# Side-chain changes in a nanobody against a KSB1 protein

The target is a virulence factor domain-containing protein from a candidate division KSB1 bacterium.

Target sequence: MAFYQILFWQDIPSQVKAWDDFDEVKIEMPPRFTGRIDQEAQAQGLVETDDYLQQWRWSEIMEREGAPEEVASAIRKELEASAGD

Starting nanobody, numbered sequentially rather than by an antibody scheme: QVQLQESGGGLVQAGDSLRLSCTTSGSLSNIPFVGWFRQAPGEEREFGASIFRSGIIGYADSVKGRFTISRDNAKNTVYLQMNSLKAEDTAVYYCAAVRLDTDGPPAVYLYWGQGTQVTVSS

Structure prediction before any mutation:
Amino acid sequence: MAFYQILFWQDIPSQVKAWDDFDEVKIEMPPRFTGRIDQEAQAQGLVETDDYLQQWRWSEIMEREGAPEEVASAIRKELEASAGD
Amino acid sequence: QVQLQESGGGLVQAGDSLRLSCTTSGSLSNIPFVGWFRQAPGEEREFGASIFRSGIIGYADSVKGRFTISRDNAKNTVYLQMNSLKAEDTAVYYCAAVRLDTDGPPAVYLYWGQGTQVTVSS
Repeated sequence: MAFYQILFWQDIPSQVKAWDDFDEVKIEMPPRFTGRIDQEAQAQGLVETDDYLQQWRWSEIMEREGAPEEVASAIRKELEASAGD
Repeated sequence: QVQLQESGGGLVQAGDSLRLSCTTSGSLSNIPFVGWFRQAPGEEREFGASIFRSGIIGYADSVKGRFTISRDNAKNTVYLQMNSLKAEDTAVYYCAAVRLDTDGPPAVYLYWGQGTQVTVSS
């Protein structure tokens, strides 16, 4: 059993963090997700730091069966599939 | 913690150029966003230019075509090349960086440098 959270900018995932009592694992989404975040921030005119900063958010803490590394990898894969790329 | 140090400000004549530097204490390649902002006396701080980790760049309309932002990840430095300076560009120039702390409880921080004065006389 591991806990996990997803780091979003608006609705675009950037990172998955998973942990238990013993280990913590963080994995980044593929680089195309960072590119999408940056493109959208620029397109929306959120170049002022406060507005851009306010868009970063963590999901609720969730749980999934497995070790932290397995859980983080599974969540990343599901997020990649949801993005359609 | 991110420490930011600006340099390169000074007194110049209208039409001159200056290059500002912003050196970060951490690896610049891991910083999602660095921006240059400026504040003239009695005015609010305003956006000037930005560079994202992905390389996407933005400028305020008032400086577009005259200012160029760039970075050197090996030197952990972001530059602002300011050409064709005008009296209206007189301000304290600040760099700012976002840090995402994901090692403990999730946290997003904004860090500012101390600022460097740019004075453009006509």

All structures and binding outcomes here were predicted by computer, not measured.

## The CDR loops across the target's helices and strands

The first variant combined Phe52Lys in CDR2 with Thr102Gln in CDR3. Phe52 had rested against the target's Asp38, Ala41 and Tyr52, while Thr102 had hydrogen-bonded to its Gln15 and Lys26 and lain against Trp58. Together, these changes greatly weakened predicted binding. The variant could not be placed reliably on the target. Losing an aromatic ring or crowding the threonine's site could each explain this, but their effects could not be separated.

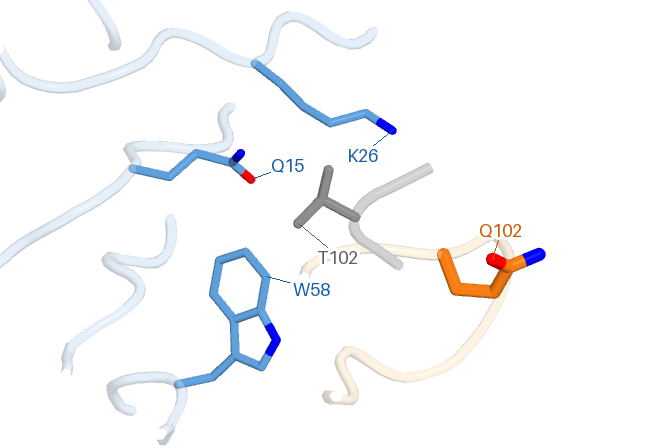
Thr102Gln near target Gln15, Lys26 and Trp58, with the old side chain gray, the new one orange and target residues blue. These views use one predicted model apiece and draw its polar contacts as dashes; some don't hold up in repeat predictions, and the text doesn't count them.

Pro32Arg replaced a CDR1 proline that only grazed the target's Tyr52. With this change, predicted binding went down. The arginine brushed target Ser14, Glu28, Thr34, Tyr52 and Trp56 without gripping any, and CDR2 contacts shifted around target Gln42. A long, flexible chain was probably a poor substitute for a compact ring that restrains the loop.

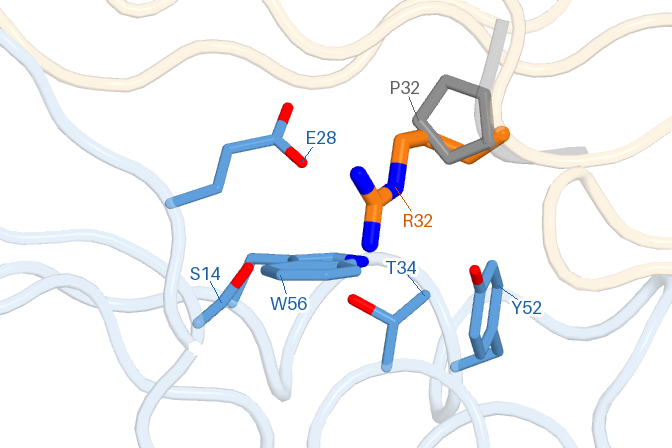
Pro32Arg among target Ser14, Glu28, Thr34, Tyr52 and Trp56.

Ser50Glu in CDR2 was paired with Leu110Thr in CDR3. Ser50 had lightly touched the target's Gln42 and Val47, and Leu110 had leaned on its Thr49. This variant was predicted to bind far more loosely than the running best, still the starting design. No dependable arrangement of the complex emerged. A charge forced beside the target's valine, the loss of leucine's nonpolar surface, or both may have been responsible.

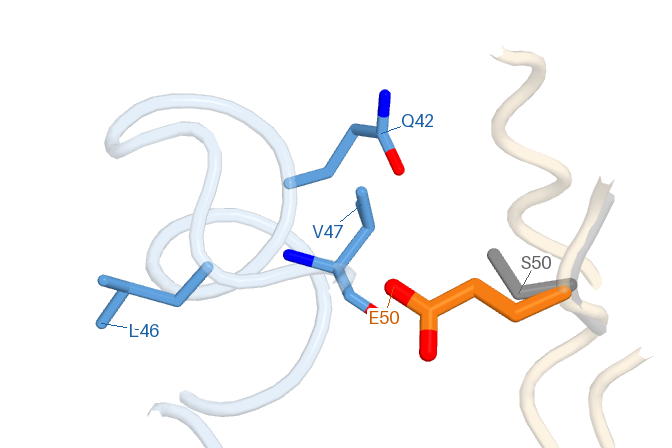
Ser50Glu near target Gln42, Leu46 and Val47, with the variant laid onto the earlier design's pose.

Tyr109Leu changed a CDR3 residue in only marginal contact with the target's Leu53. The change weakened predicted binding. The leucine made no lasting contact with the target, and binder Val98 came away from target Tyr52. The tyrosine may therefore have served mainly to support the shape of CDR3.

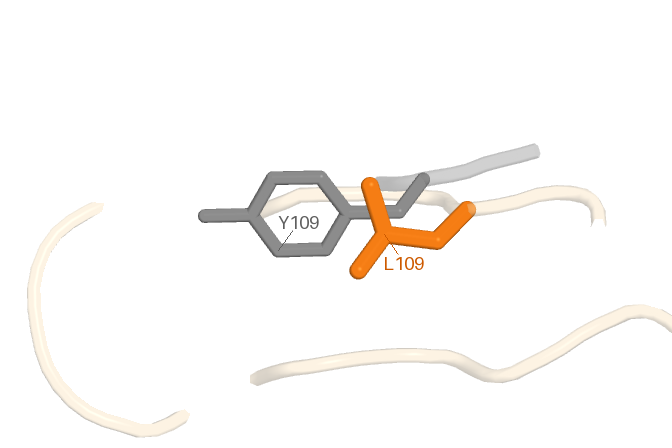
Tyr109Leu, with no target residue close enough to be drawn.

Ile56Asn altered a CDR2 side chain that lay along the target's helix at Asp38, Gln39 and Gln42. Predicted binding fell, and the binder's position became uncertain. Although these target residues are polar, their side chains contain nonpolar carbon segments, which isoleucine probably covered better than asparagine could.

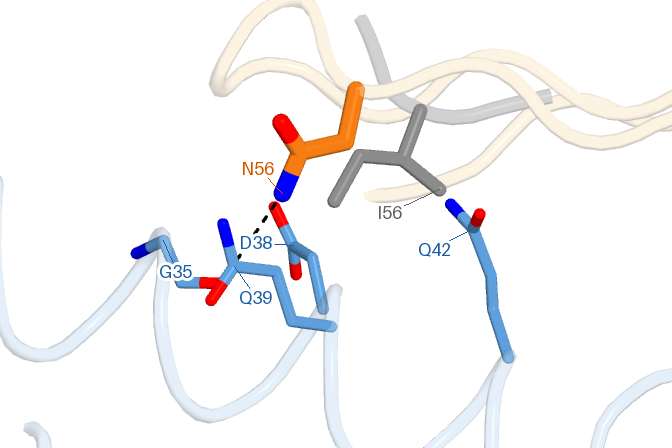
Ile56Asn beside target Gly35, Asp38, Gln39 and Gln42.

Pro106Arg replaced a CDR3 proline that sat against the target's Trp58. The variant was predicted to bind more tightly and became the running best. The arginine itself only skimmed target Leu53, but binder Ala107 took over the contact with Trp58, and binder Pro32 settled against target Trp56. The gain probably came from the loop reseating itself, since the new charge had no evident partner.

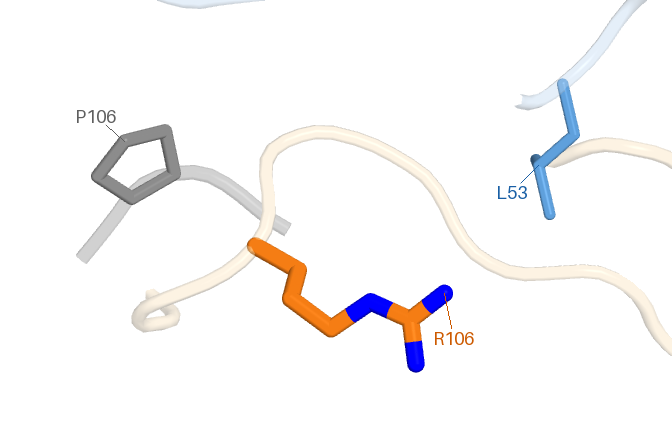
Pro106Arg near target Leu53, with the earlier binder laid onto the variant's pose.

On that background, Thr102Gln was combined with Arg106Met. Thr102 had hydrogen-bonded to the target's Lys17 and Lys26 and rested on Trp58, while Arg106 had just reached its Leu53. The pair sharply weakened predicted binding. Neither new residue held on to the target. Despite new contacts elsewhere, binder Asp103 lost its salt bridge to target Lys26, and binder Pro32 left target Trp56. Glutamine may be too long for the threonine's site, although it was never tested alone.

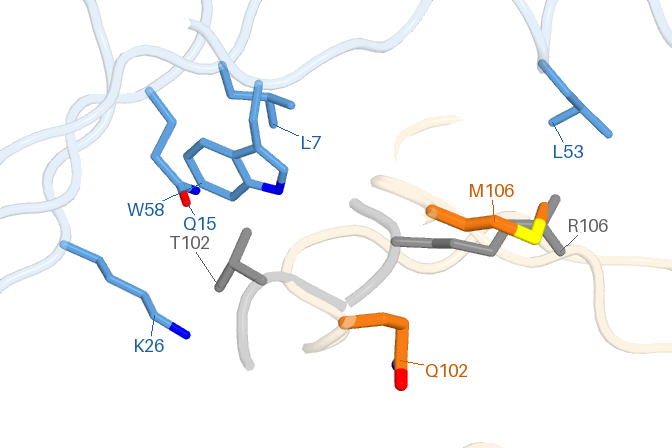
Thr102Gln and Arg106Met with target Leu7, Gln15, Lys26, Leu53 and Trp58.

## CDR2 and the helix around target Asp38

Ile57Thr and Gly58Ser changed neighboring CDR2 residues, each in faint contact with the target's Gln42. Predicted binding went up, and both changes entered the running best. Thr57 formed a backbone hydrogen bond to Gln42, while Ser58 lightly touched Gln42 and target Val47. These small polar residues may have settled this stretch of CDR2 against the target, though neither could be credited individually.

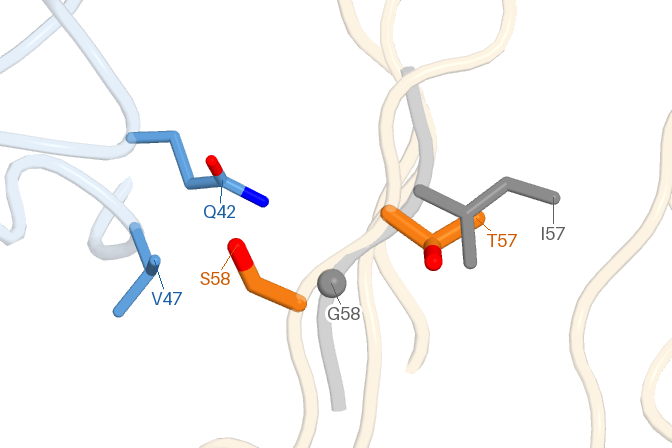
Ile57Thr and Gly58Ser beside target Gln42 and Val47.

Ser54Asn in CDR2 came with Tyr109Lys in CDR3. Ser54 had hydrogen-bonded to the target's Asp38 through both backbone and side chain, and Tyr109 had grazed its Leu53. The variant was expected to bind much more loosely than the running best. Asn54 kept the backbone bond but exchanged the side-chain bond for one to the backbone of target Gly35, while Lys109 made no persistent contact. The loss could reflect a poorer hold on Asp38, the missing tyrosine, or both.

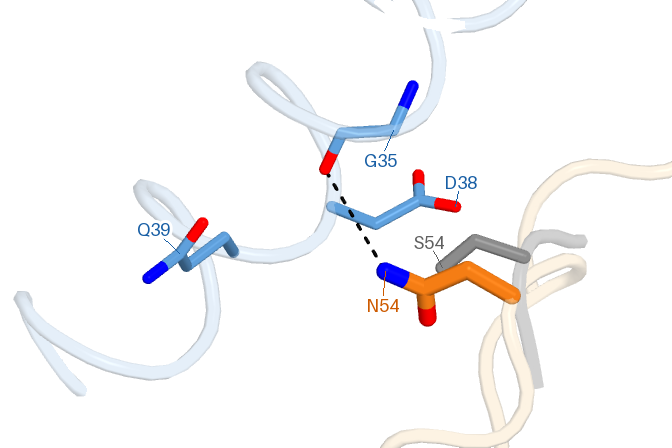
Ser54Asn near target Gly35, Asp38 and Gln39.

Ser54Asn was also tried with Phe52Pro. Phe52 had fitted among the target's Asp38, Ala41 and Tyr52, close to where Ser54 bonded to Asp38. These changes severely weakened predicted binding, and no reliable docked structure resulted. Proline offers much less surface than phenylalanine and constrains the backbone, so it may have disrupted CDR2, but the asparagine could also have contributed.

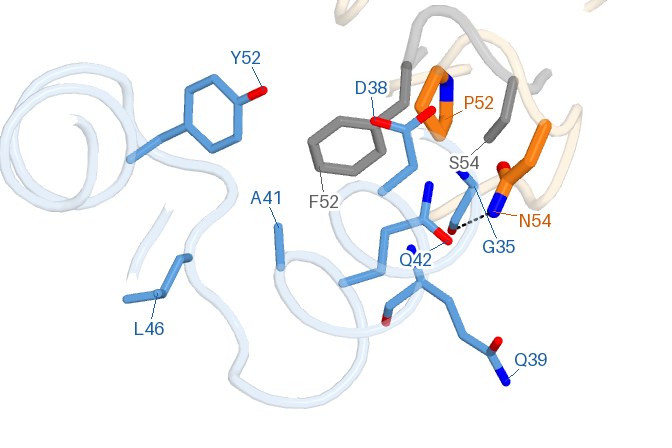
Phe52Pro and Ser54Asn with target residues including Asp38, Ala41, Gln42 and Tyr52.

## CDR1, CDR3 and the target's aromatic residues

Val108Leu enlarged a CDR3 side chain nestled against the target's Leu53 and Trp56. Predicted binding dropped. The leucine kept only the Trp56 contact, while binder Val98 lost target Leu53 and binder Leu100 lost target Leu7 and Trp56. The longer side chain probably pushed its neighbors off a patch that valine already filled.

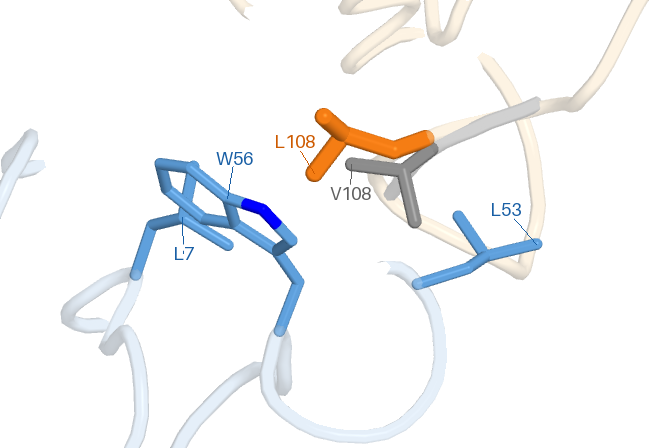
Val108Leu against target Leu7, Leu53 and Trp56.

Gly104Ser changed a CDR3 glycine that, in the running best, had no consistent contact with the target. This variant was predicted to be the tighter binder and was carried forward. The serine came just within reach of target Trp58, and binder Thr102 gained close contact with target Gln15. Serine allows fewer backbone conformations than glycine, so it may have steadied the loop tip.

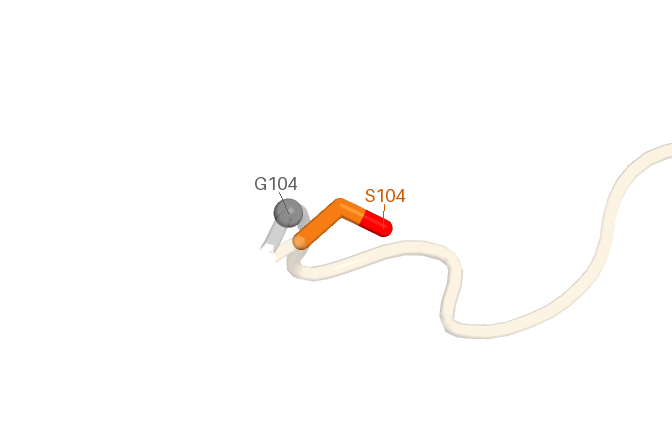
Gly104Ser, with no target residue near enough to appear.

Pro32Asp replaced the CDR1 proline that by then rested on the target's Trp56. The change weakened predicted binding drastically. The aspartate merely brushed target Tyr52, and binder Thr102 loosened against target Gln15. As with arginine earlier, a charged residue seemed to suit this aromatic surface less well than the rigid, nonpolar ring.

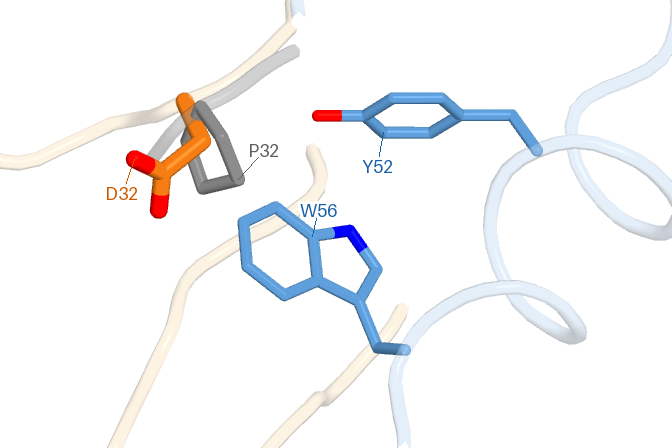
Pro32Asp near target Tyr52 and Trp56.

Val98Ala shortened a CDR3 side chain lying against the target's Tyr52 and Leu53. Predicted binding declined. Alanine scarcely reached either residue. Binder Phe47 gained contact with target Glu48, but binder Thr102 lost its hydrogen bond to target Gln15. Removing the valine's methyl groups probably left a gap and let the loop shift.

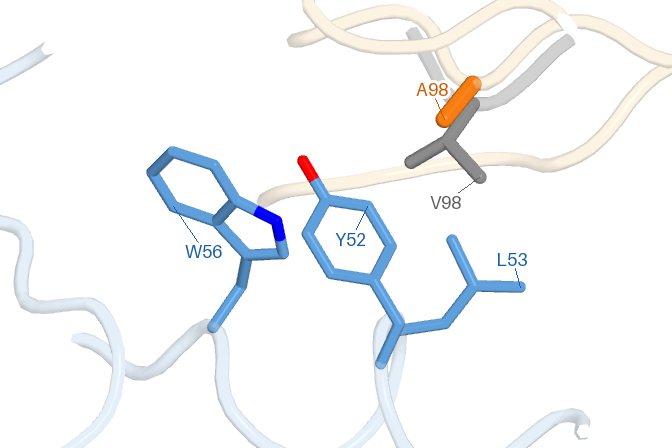
Val98Ala beside target Tyr52, Leu53 and Trp56.

## The region around target Thr49

Phe33Leu changed a CDR1 residue seated on the target's Thr49 and Tyr52. The variant was predicted to bind more tightly than the running best and replaced it. Leucine preserved both contacts. In addition, binder Ser50 hydrogen-bonded to the backbone of target Val47, binder Phe52 reached Val47, and framework Phe47 met target Glu48. The smaller nonpolar side chain apparently let the binder draw closer to this target loop.

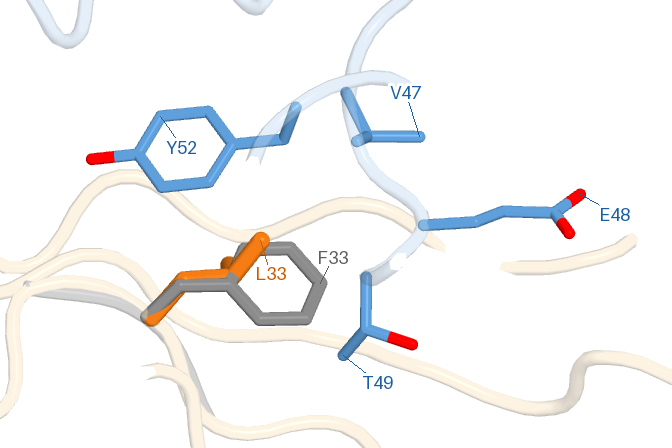
Phe33Leu with target Val47, Glu48, Thr49 and Tyr52.

Ala96Glu altered a residue at the base of CDR3 that had only slight contact with the target's Thr49. It weakened predicted binding. The glutamate did form a hydrogen bond to Thr49, but binder Phe47 lost contact with target Val47. The new bond probably failed to repay the cost of fitting a larger, charged group into the interface.

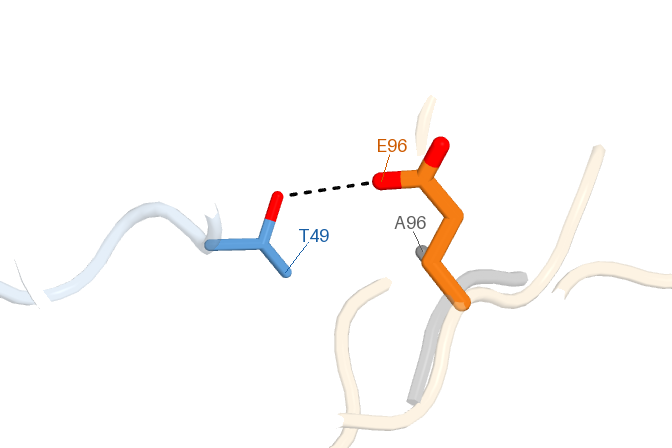
Ala96Glu next to target Thr49.

Leu110Pro replaced the CDR3 leucine that leaned on the target's Thr49. Predicted binding went down. The proline lay against target Leu53 instead, and although binder Ala96 closed in on Thr49, framework Phe37 lost it. Proline may have lacked the reach to cover Thr49, or may have bent the base of the loop.

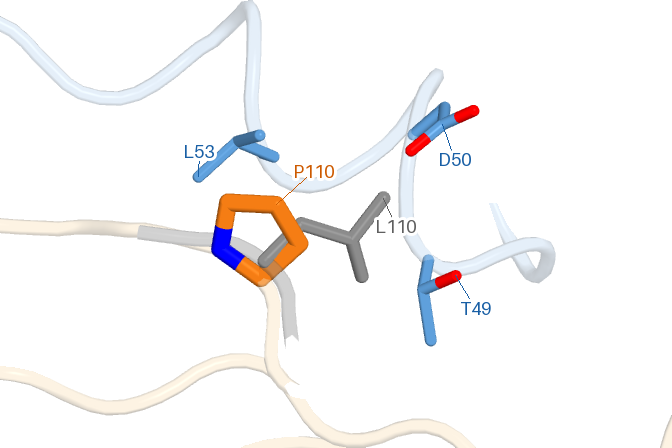
Leu110Pro near target Thr49, Asp50 and Leu53.

## What this target wants from a binder

The best design overall carried Phe33Leu, Ile57Thr, Gly58Ser, Gly104Ser and Pro106Arg. It was predicted to bind far better than the starting nanobody, with a confidently modelled interface.

Final sequence: QVQLQESGGGLVQAGDSLRLSCTTSGSLSNIPLVGWFRQAPGEEREFGASIFRSGITSYADSVKGRFTISRDNAKNTVYLQMNSLKAEDTAVYYCAAVRLDTDSPRAVYLYWGQGTQVTVSS

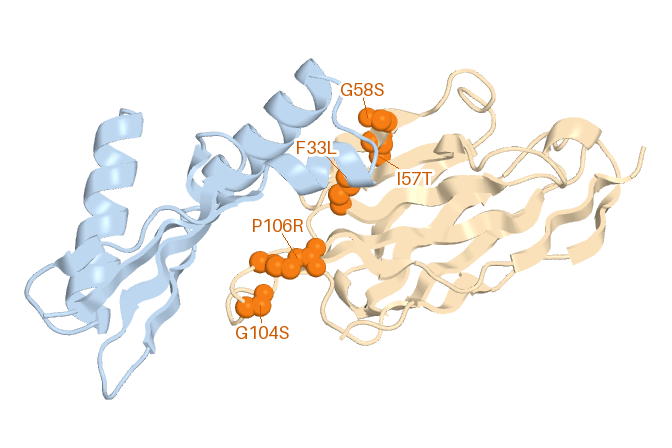
The whole final complex, with the target pale blue, the binder pale orange and side chains that differ from the start as orange spheres.

The predictions favor closely fitted nonpolar side chains over the target's Thr49, Tyr52, Leu53 and Trp56. Binder Pro32, Leu33, Val98, Leu100, Val108 and Leu110 supplied these, while framework Phe37 and Phe47 covered target Val47 to Thr49. Size mattered in both directions: alanine seemed too small at binder position 98 and leucine too large at 108, whereas leucine improved on phenylalanine at 33.

Along the target's Asp38 helix and the adjoining loop, the favored design used Phe52 and Ile56 for nonpolar contact and small polar residues at 50, 54, 57 and 58. On the target's strands, binder Thr102 and Ser104 made hydrogen bonds, while binder Arg53 and Asp103 formed salt bridges to target Glu28 and Lys26, respectively. Support for keeping binder Ser50, Phe52, Ser54 and Thr102 is less direct, because they were changed only in pairs.

The predictions argue against charges at binder positions 32 and 96, asparagine at 56, proline at 110 and removal of Tyr109. They favor arginine over proline at 106 and serine over glycine at 104, probably through loop shape. Throughout, a side chain's effect on its neighbors' contacts often appeared to matter more than any new contact of its own.